# Fitting a minibinder to hypoxanthine-guanine phosphoribosyltransferase

This site on hypoxanthine-guanine phosphoribosyltransferase posed a mixed chemical problem. Greasy side chains from a helix and nearby strands lay among lysines, arginines and polar loops, so a binder had to cover nonpolar surface without stranding groups that need water or a hydrogen-bond partner.

Target sequence: MSADLEHIRQIMREADCLYTEAEVEAAIARVGAQITAEMAETNPVVFCVMNGGLIFSGKLLTHLQFPLEASYLHATRYRNETTGGDLFWKAKPEVSFIDRHVLIIDDILDEGHTLSAIVDFCKHAGARQVHTAVLIDKEHDRKARPDLKADYTGLPCIDRYVFGYGMDYKGYWRNAAGIYAVKGM

Starting binder, 70 residues: SHRYFTNESIKAFLETIFSYFSDFLNYLLENEKKFKGEEKEQAEEDIRQARTALAILIKLIDEVEERIAQ

The predicted pose of the binder on its target:
């Protein structure tokens, strides 16, 4: 069932801009500098989380001017949430990370269930250390674990329905140049 | 051997992701009639998201190519 394109356009016209493109790009550069300062000598494996993490990963990697091995993964949690950290892999990590420093890149830390499961998977599979970078940390009390935080965070975000830079509205606006909140949500 | 992560490396990485989504999309389209119920709904969403990812990747690769050309 196709979305009504006029509705999709209206969502953007009415959206509140939370962060401009310039502000987001500055945050990406800052995160890149933070990662470089701490990880440049670790020869890490970098896992870019599909789909939401694609844009952030592509831009962040241009700031990581040190040896690293880039890869991707594509996972969701099983629909039965009572199974906990079980992952359904659409694409498993194919680069070995045993005894390696790992950096996981994703677009947003909302509740963090999938990101936490990926971190746990890497740790249990033998990673030396696992670090996380997210563009957006959504501020609320519904985190998968108390005080769940990424190691590197681009920008904080109020608890609204946001899109842009990988985050979508009904499959649209992942490519929006900025971070936007749906009006009234 | 020593490998720095360069703009050429970023381009190659993005092309690898493009191949993944292209293969994934082809698989879904070739098997579309076999999916039923909730699997069919998931496959339809995966098709839409793969097409979006491919469009994003084309733009990201173009941007990296411009950096290499400079």
């Amino acid at each position: 069932m196709s979305a009504d394109l006029e509705h999709i356009r209206q969502i953007m016209r009415e959206a509140d801009c939370l962060y401009t493109e310039a502000e987001v790009e500055a945050a990406i550069a800052r995160v890149g500098a933070q990662i470089t300062a701490e990880m440049a000598e670790t020869n890490p494996v970098v896992f870019c989380v599909m789909n939401g993490g694609l844009i952030f990963s592509g831009k962040l990697l241009t700031h990581l001017q040190f040896p690293l091995e880039a890869s991707y993964l594509h996972a969701t949690r099983y629909r039965n949430e009572t199974t906990g950290g079980d992952l359904f892999w659409k694409a498993k990590p194919e680069v070995s990370f045993i005894d390696r420093h790992v950096l996981i890149i994703d677009d947003i830390l909302d509740e963090g269930h999938t990101l936490s499961a990926i971190v746990d998977f890497c740790k249990h599979a033998g990673a030396r250390q696992v670090h996380t970078a997210v563009l957006i940390d959504k501020e609320h009390d519904r985190k998968a674990r108390p005080d769940l935080k990424a190691d590197y965070t681009g920008l904080p975000c109020i608890d609204r329905y946001v899109f842009g830079y990988g985050m979508d509205y009904k499959g649209y606006w992942r490519n929006a140049a900025g971070i936007y909140a749906v009006k009234g949500m | 051997s020593h490998r720095y992560f360069t703009n050429e490396s970023i381009k190659a990485f993005l092309e690898t992701i493009f191949s993944y989504f292209s293969d994934f999309l082809n698989y879904l389209l070739e098997n579309e009639k076999k999916f039923k119920g909730e699997e069919k709904e998931q496959a339809e969403e995966d098709i839409r998201q793969a097409r979006t990812a491919l469009a994003i990747l084309i733009k990201l690769i173009d941007e990296v190519e411009e950096r290499i050309a400079q």

Each step mutated the best design so far and was compared with it. All structures and rankings here were computed, and none reflects a measured affinity.

## 1. Phe21→Ile

Phe21, on the binder's first helix, rested against the target's Met50, Asn51 and His74. With isoleucine there, predicted affinity fell sharply. No reliable binding pose emerged, perhaps because a short, branched side chain could not span the surface that the ring had covered.

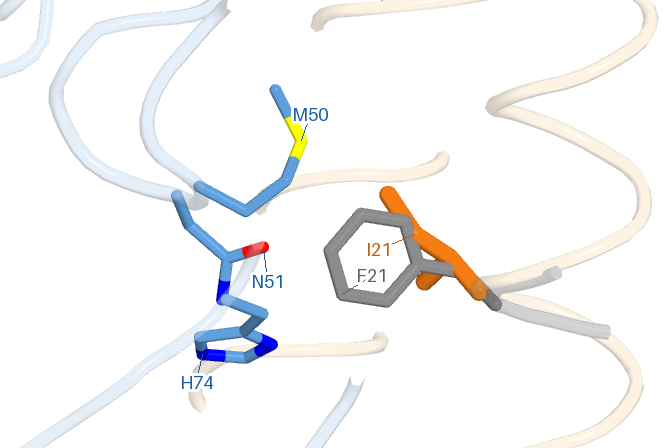
Phe21→Ile beside target Met50, Asn51 and His74, with the old side chain gray, the new one orange and target residues blue. Dashes in these pictures mark polar contacts in a single prediction; the text goes by what most predictions agree on, which may be fewer bonds.

## 2. Arg3→Trp/Phe13→Asn

Binder Arg3 only grazed target Pro67 and Leu68, whereas Phe13 nestled among target Cys48, Leu61, Ala70, Ser71 and Tyr72. The double mutant ranked far lower and could not be placed confidently. Putting a small amide into that largely nonpolar patch was the likelier cause, though neither mutation was tested alone.

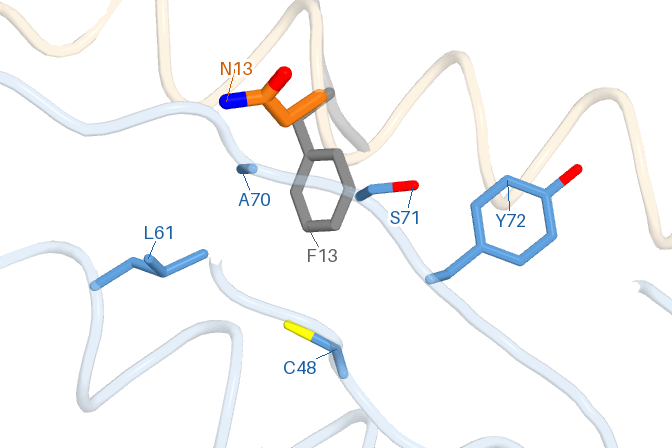
Phe13→Asn, overlaid on the earlier pose, with target Cys48, Leu61, Ala70, Ser71 and Tyr72.

## 3. Tyr4→Val/Gln49→Arg

Tyr4, in the binder's opening loop, brushed target Pro67, and Gln49, on its second helix, hydrogen-bonded to target Arg174. Changing both gave a poorer predicted binder. Val4 skimmed target Phe66, while Arg49 made a backbone hydrogen bond to target Asn51. Its positive charge sat near the target's Lys90 and Arg174, suggesting repulsion.

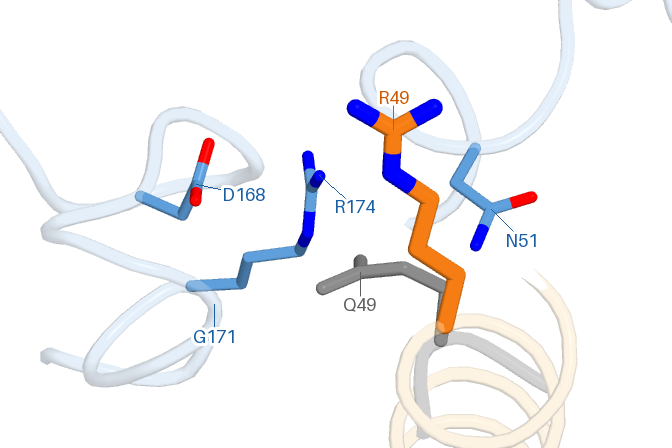
Gln49→Arg with target Asn51, Asp168, Gly171 and Arg174.

## 4. Gln49→Asp

Aspartate next replaced the glutamine that bonded to target Arg174. Predicted affinity decreased. Asp49 made a backbone hydrogen bond to target Asn51, and binder Gln42 gained a hydrogen bond to target Arg79, but the Arg174 link was gone. Despite its complementary charge, aspartate may have been too short.

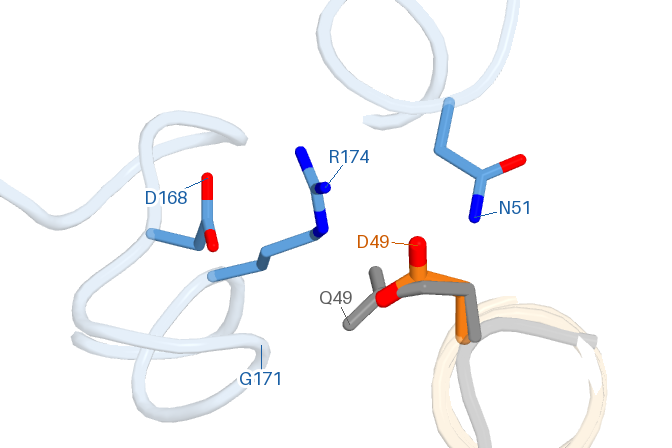
Gln49→Asp with target Asn51, Asp168, Gly171 and Arg174.

## 5. Ile17→Leu/Asp46→Gly

Binder Ile17 lay against target Met50, Leu54 and Tyr72, and Asp46 formed a salt bridge with target Lys90. This variant ranked far lower, with no dependable pose. Glycine removed the charge and may have loosened the helix, while leucine's different branching could also have spoiled the fit.

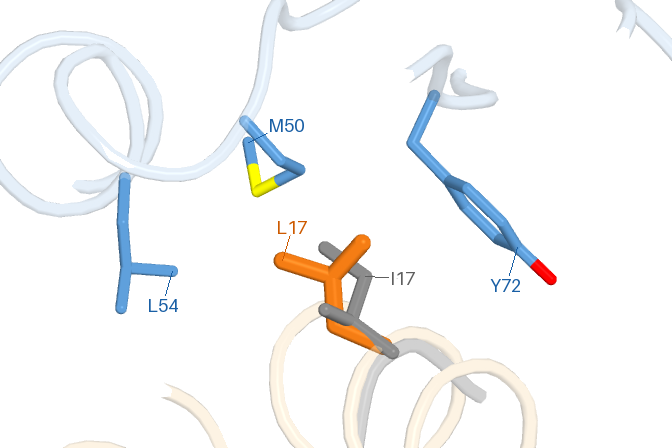
Ile17→Leu with target Met50, Leu54 and Tyr72.

## 6. Arg48→Phe

Arg48, on the binder's second helix, had no lasting contact with the target. Phenylalanine increased predicted affinity, and the mutation was carried forward. The ring settled against target Gly171 and Tyr172. Because glycine leaves its backbone accessible, this loop probably offered a good shelf for a flat side chain.

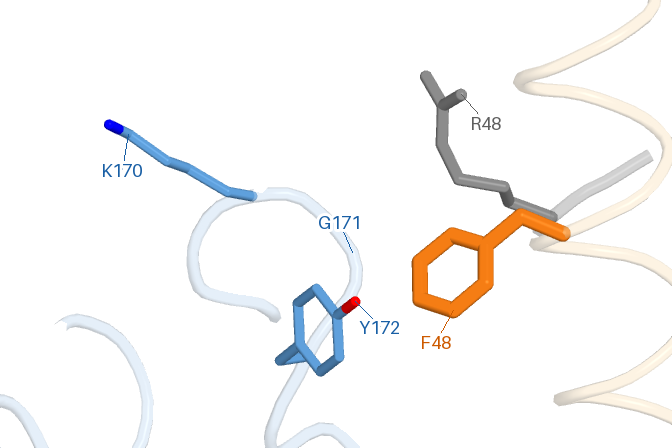
Arg48→Phe with target Lys170, Gly171 and Tyr172.

## 7. Tyr4→Thr/Tyr20→Ile

In the new best design, Tyr4 leaned on target Pro67. Binder Tyr20 touched target Tyr72, His74 and Ala91, also hydrogen-bonding to the histidine. Replacing both tyrosines made a far poorer predicted binder of uncertain placement. Isoleucine offered neither ring nor hydroxyl, a plausible cause, although Thr4 may have contributed.

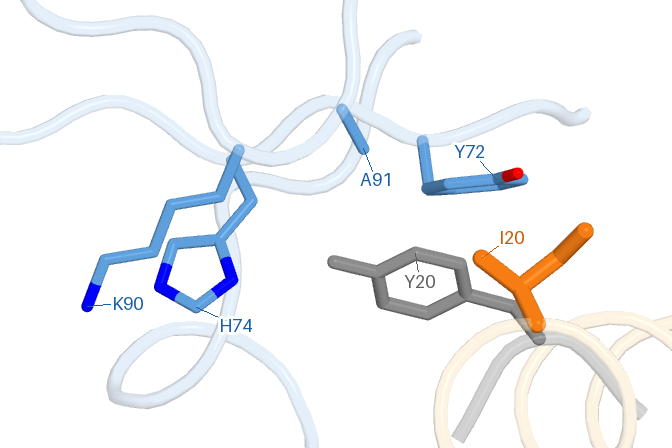
Tyr20→Ile with target Tyr72, His74, Lys90 and Ala91.

## 8. Gln49→Leu

Binder Gln49 now had a backbone hydrogen bond to target Asn51 alongside its bond to Arg174. Leucine lowered predicted affinity greatly. Only the backbone bond survived, and binder Phe5 lost contact with target Leu61 and Ala70. As with arginine and aspartate, the missing Arg174 bond seemed to matter.

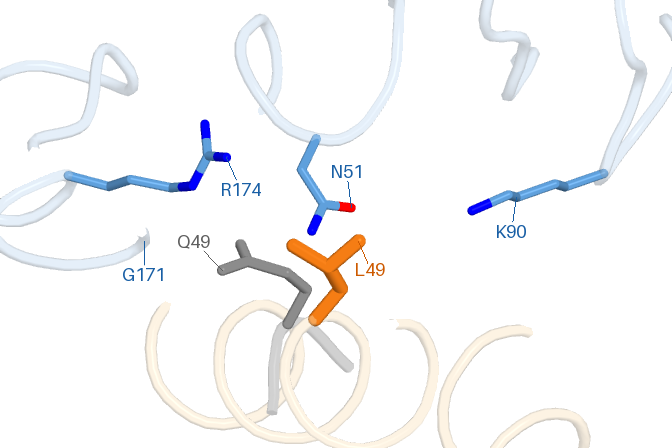
Gln49→Leu with target Asn51, Lys90, Gly171 and Arg174.

## 9. Asp46→Leu/Phe48→Leu

Binder Asp46 paired with target Lys90, and Phe48 covered target Gly171 and Tyr172. With leucine at both positions, the design ranked far lower. It had no convincing pose, so the loss could have come from the charge, the ring or both.

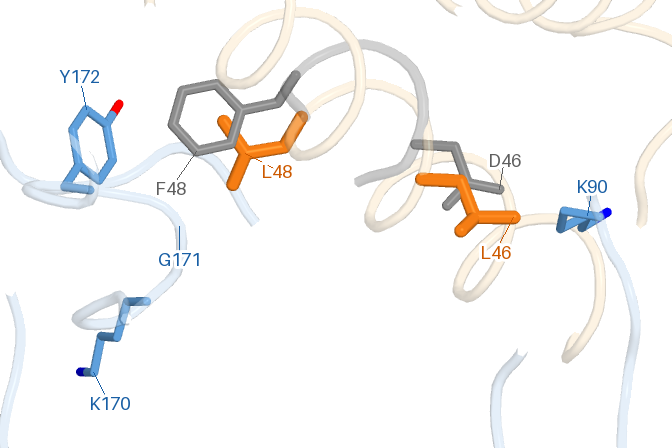
Asp46→Leu/Phe48→Leu with target Lys90, Lys170, Gly171 and Tyr172.

## 10. Asp46→Glu/Leu57→His

This step lengthened the acid facing target Lys90 and replaced binder Leu57, which touched target Leu54. Predicted affinity dropped steeply, leaving the pose unresolved. Polar histidine may have suited its greasy neighbor poorly, or glutamate's extra carbon may have misplaced the charge.

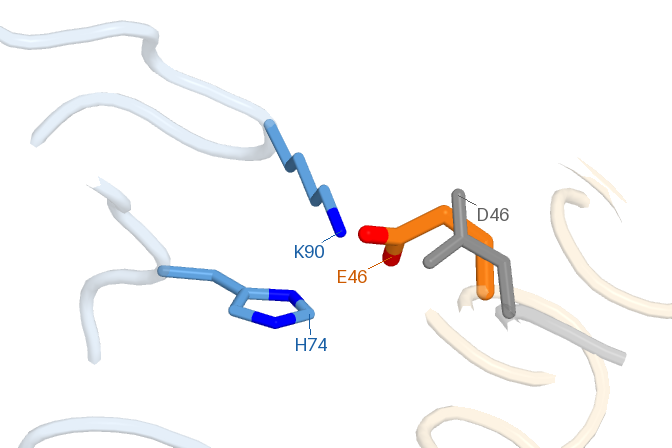
Asp46→Glu, overlaid on the earlier pose, with target His74 and Lys90.

## 11. Phe48→Val

The binder's ring on target Gly171 and Tyr172 was exchanged for valine. The result was a far poorer predicted binder. Val48 made no persistent target contact, probably because it was too short to reach the loop.

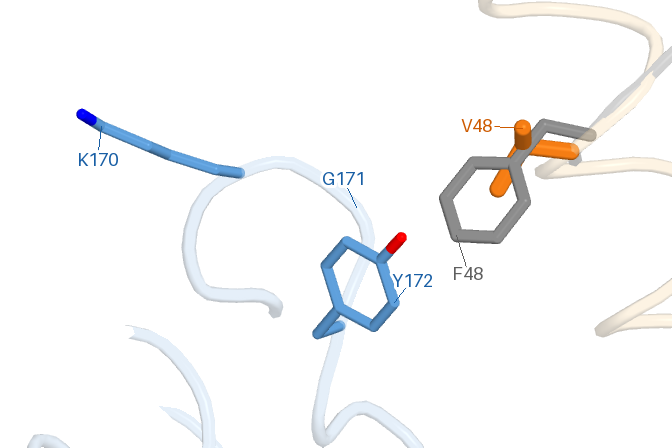
Phe48→Val with target Lys170, Gly171 and Tyr172.

## 12. Leu60→Met

Leu60, on the binder's second helix, sat against target Leu54. Methionine left the ranking essentially unchanged and was not kept. It reached target Ile55 as well, and binder Phe24 met target Lys90. However, binder Ile10, Glu63 and Arg67 lost their respective contacts with target Leu61, Lys59 and Thr62, so gains and losses may have cancelled.

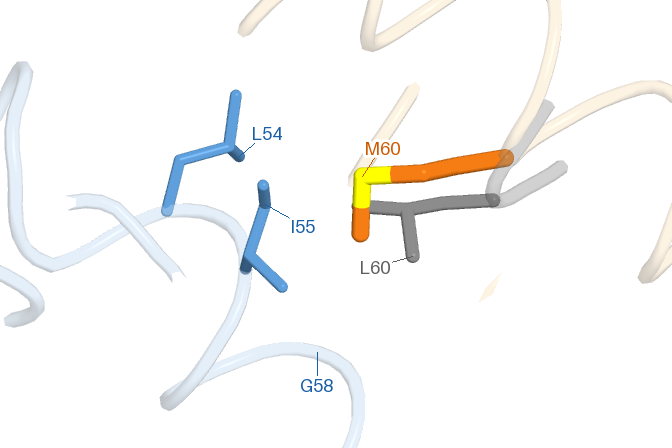
Leu60→Met with target Leu54, Ile55 and Gly58.

## 13. Ala53→Met

Binder Ala53 scarcely reached target Asn51 and Leu54. Predicted affinity held about level with methionine, so alanine stayed. The longer side chain pressed against both residues, but binder Gln49 lost its backbone bond to target Asn51, and binder Glu63 and Arg67 again lost their partners, possibly offsetting the added packing.

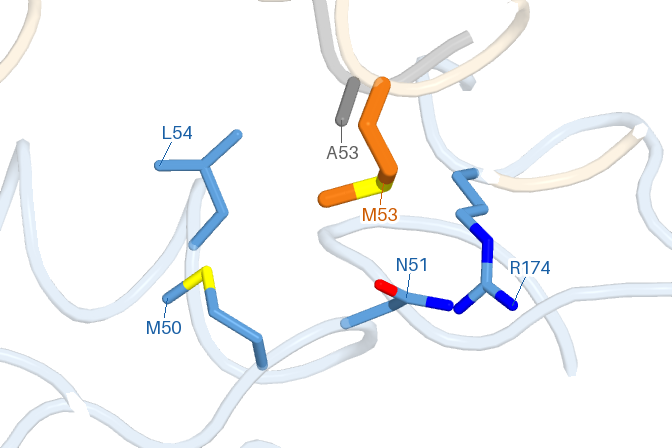
Ala53→Met with target Met50, Asn51, Leu54 and Arg174.

## 14. Phe48→Trp

A larger aromatic replaced the binder phenylalanine lying on target Gly171 and Tyr172. The variant ranked lower. Trp48 kept both contacts and added target Lys170, so the contacts alone did not explain the decline.

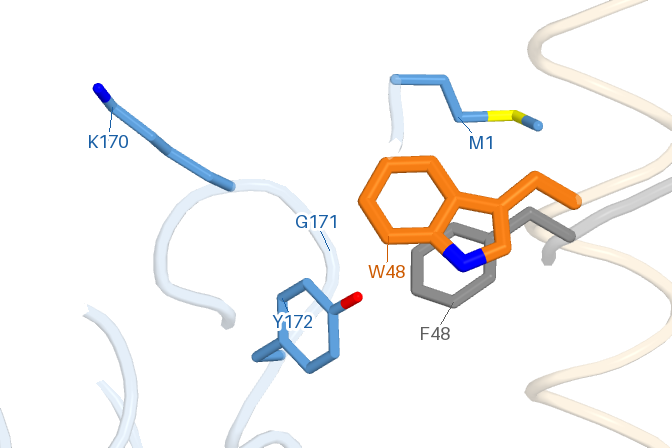
Phe48→Trp with target Met1, Lys170, Gly171 and Tyr172.

## 15. Phe21→Asp

Aspartate took the place of the binder's ring against target Met50, Asn51 and His74. Predicted affinity decreased greatly, and no trustworthy pose remained. Like isoleucine, it probably covered too little surface, with the added cost of a charge beside methionine.

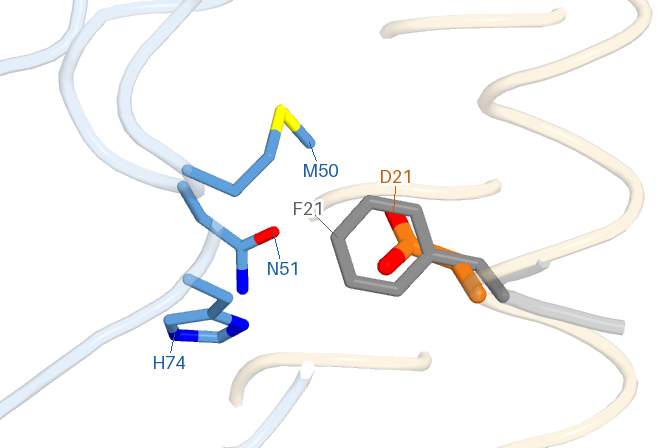
Phe21→Asp with target Met50, Asn51 and His74.

## 16. Ile10→Gln/Phe21→Trp

On the binder's first helix, Ile10 contacted target Leu61 and Thr62, and Phe21 contacted target Met50, Asn51 and His74. This pair of mutations ranked far lower. Trp21 retained the same neighbors, while Gln10 traded its packing for a hydrogen bond to the backbone of target Gly58. Lost nonpolar contact or tryptophan's bulk could have been responsible.

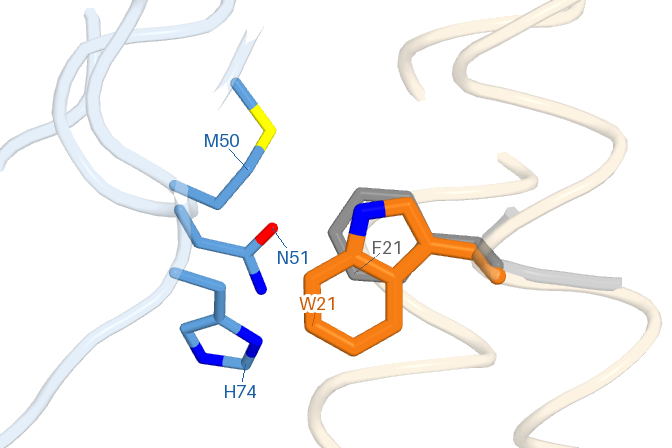
Phe21→Trp with target Met50, Asn51 and His74.

## 17. Phe5→Asn/Ala53→Gln

Phe5, in the binder's opening loop, lay on target Leu61, Leu68 and Ala70, while Ala53 lightly touched target Asn51 and Leu54. Together the mutations gave a better predicted binder, and both were kept.

Asn5 hydrogen-bonded to the backbone of target Leu61 and Leu64 while still touching Leu68. Gln53 packed against target Asn51 and Leu54 and bonded to the Asn51 backbone. Binder Glu38 regained a salt bridge with target Arg79, although binder Phe21 slipped off target Asn51 and His74, and binder Gln49 lost its backbone bond. Satisfying target backbone groups with amides plausibly helped, but neither mutation could be credited alone.

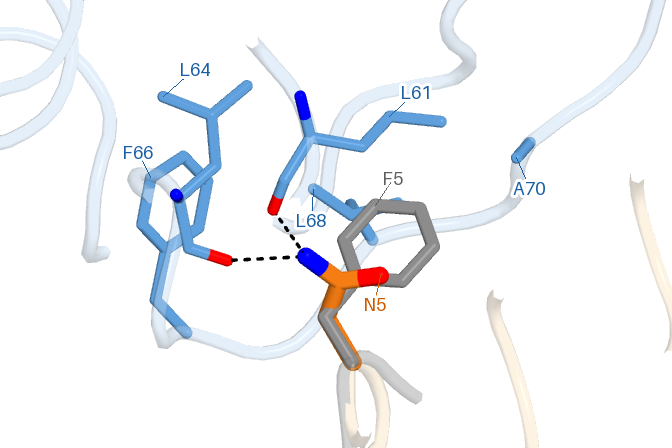
Phe5→Asn with target Leu61, Leu64, Phe66, Leu68 and Ala70.

## 18. Asp46→Gly/Gln53→Phe

Binder Asp46 held the salt bridge to target Lys90, and Gln53 engaged target Asn51 and Leu54. Predicted affinity fell heavily when both changed. Gly46 made no stable contact, and Phe53 touched target Asn51, Leu54 and Arg174 without the hydrogen bond.

Binder Leu60 gained contact with target Lys59, but binder Phe13 left target Cys48, and binder Tyr20 lost its packing on target Tyr72 and its bond to His74. Removing the polar links while adding bulk may have shifted the interface.

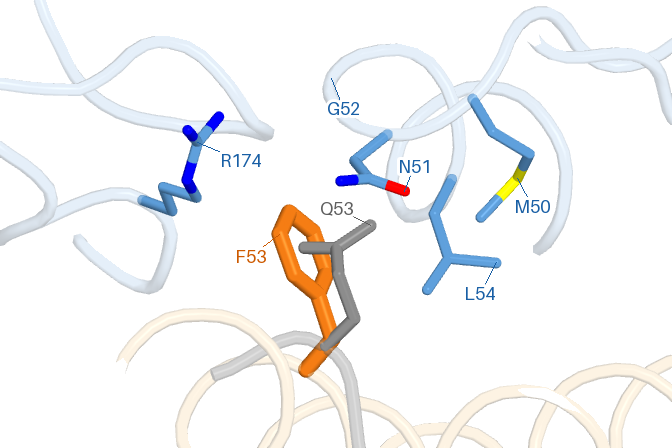
Gln53→Phe with target Met50, Asn51, Gly52, Leu54 and Arg174.

## What this target wants from a binder

The best design overall came from step 17. It carried Phe5→Asn/Arg48→Phe/Ala53→Gln and ranked far higher than the start.

Final sequence: SHRYNTNESIKAFLETIFSYFSDFLNYLLENEKKFKGEEKEQAEEDIFQARTQLAILIKLIDEVEERIAQ

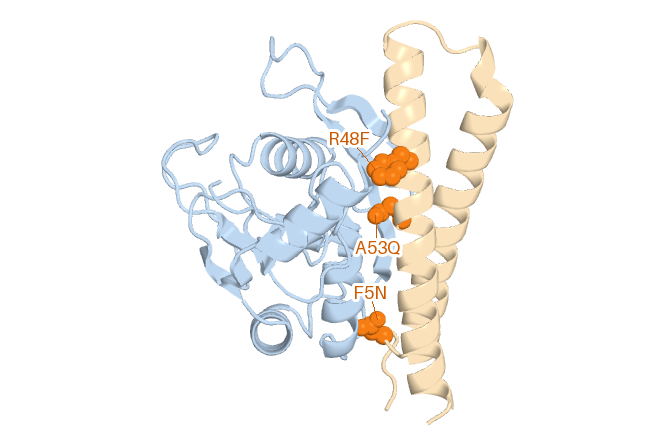
The final complex, with the target pale blue, the binder pale orange and side chains that differ from the start as orange spheres.

The predictions favored a largely nonpolar binder face: Ile10, Phe13, Ile17, Tyr20 and Phe21 on the first helix, with Ile56, Leu57 and Leu60 of the second gathered around target Leu54. The evidence was most direct for Phe21, since the other losses on this face came from paired mutations. At binder position 48, phenylalanine suited the target's Gly171–Tyr172 loop better than arginine, valine or tryptophan.

Around that face, the predictions favored polar side chains with specific partners: Gln49 for target Arg174, probably Asp46 for target Lys90, and Asn5 and Gln53 together for the target's backbone. They argued against shrinking the rings on the binder's helices, making its nonpolar helical positions polar, or placing positive charge near target Lys90 and Arg174. Extra bulk alone, even when it reached more of the target, brought no predicted gain at positions 53 and 60.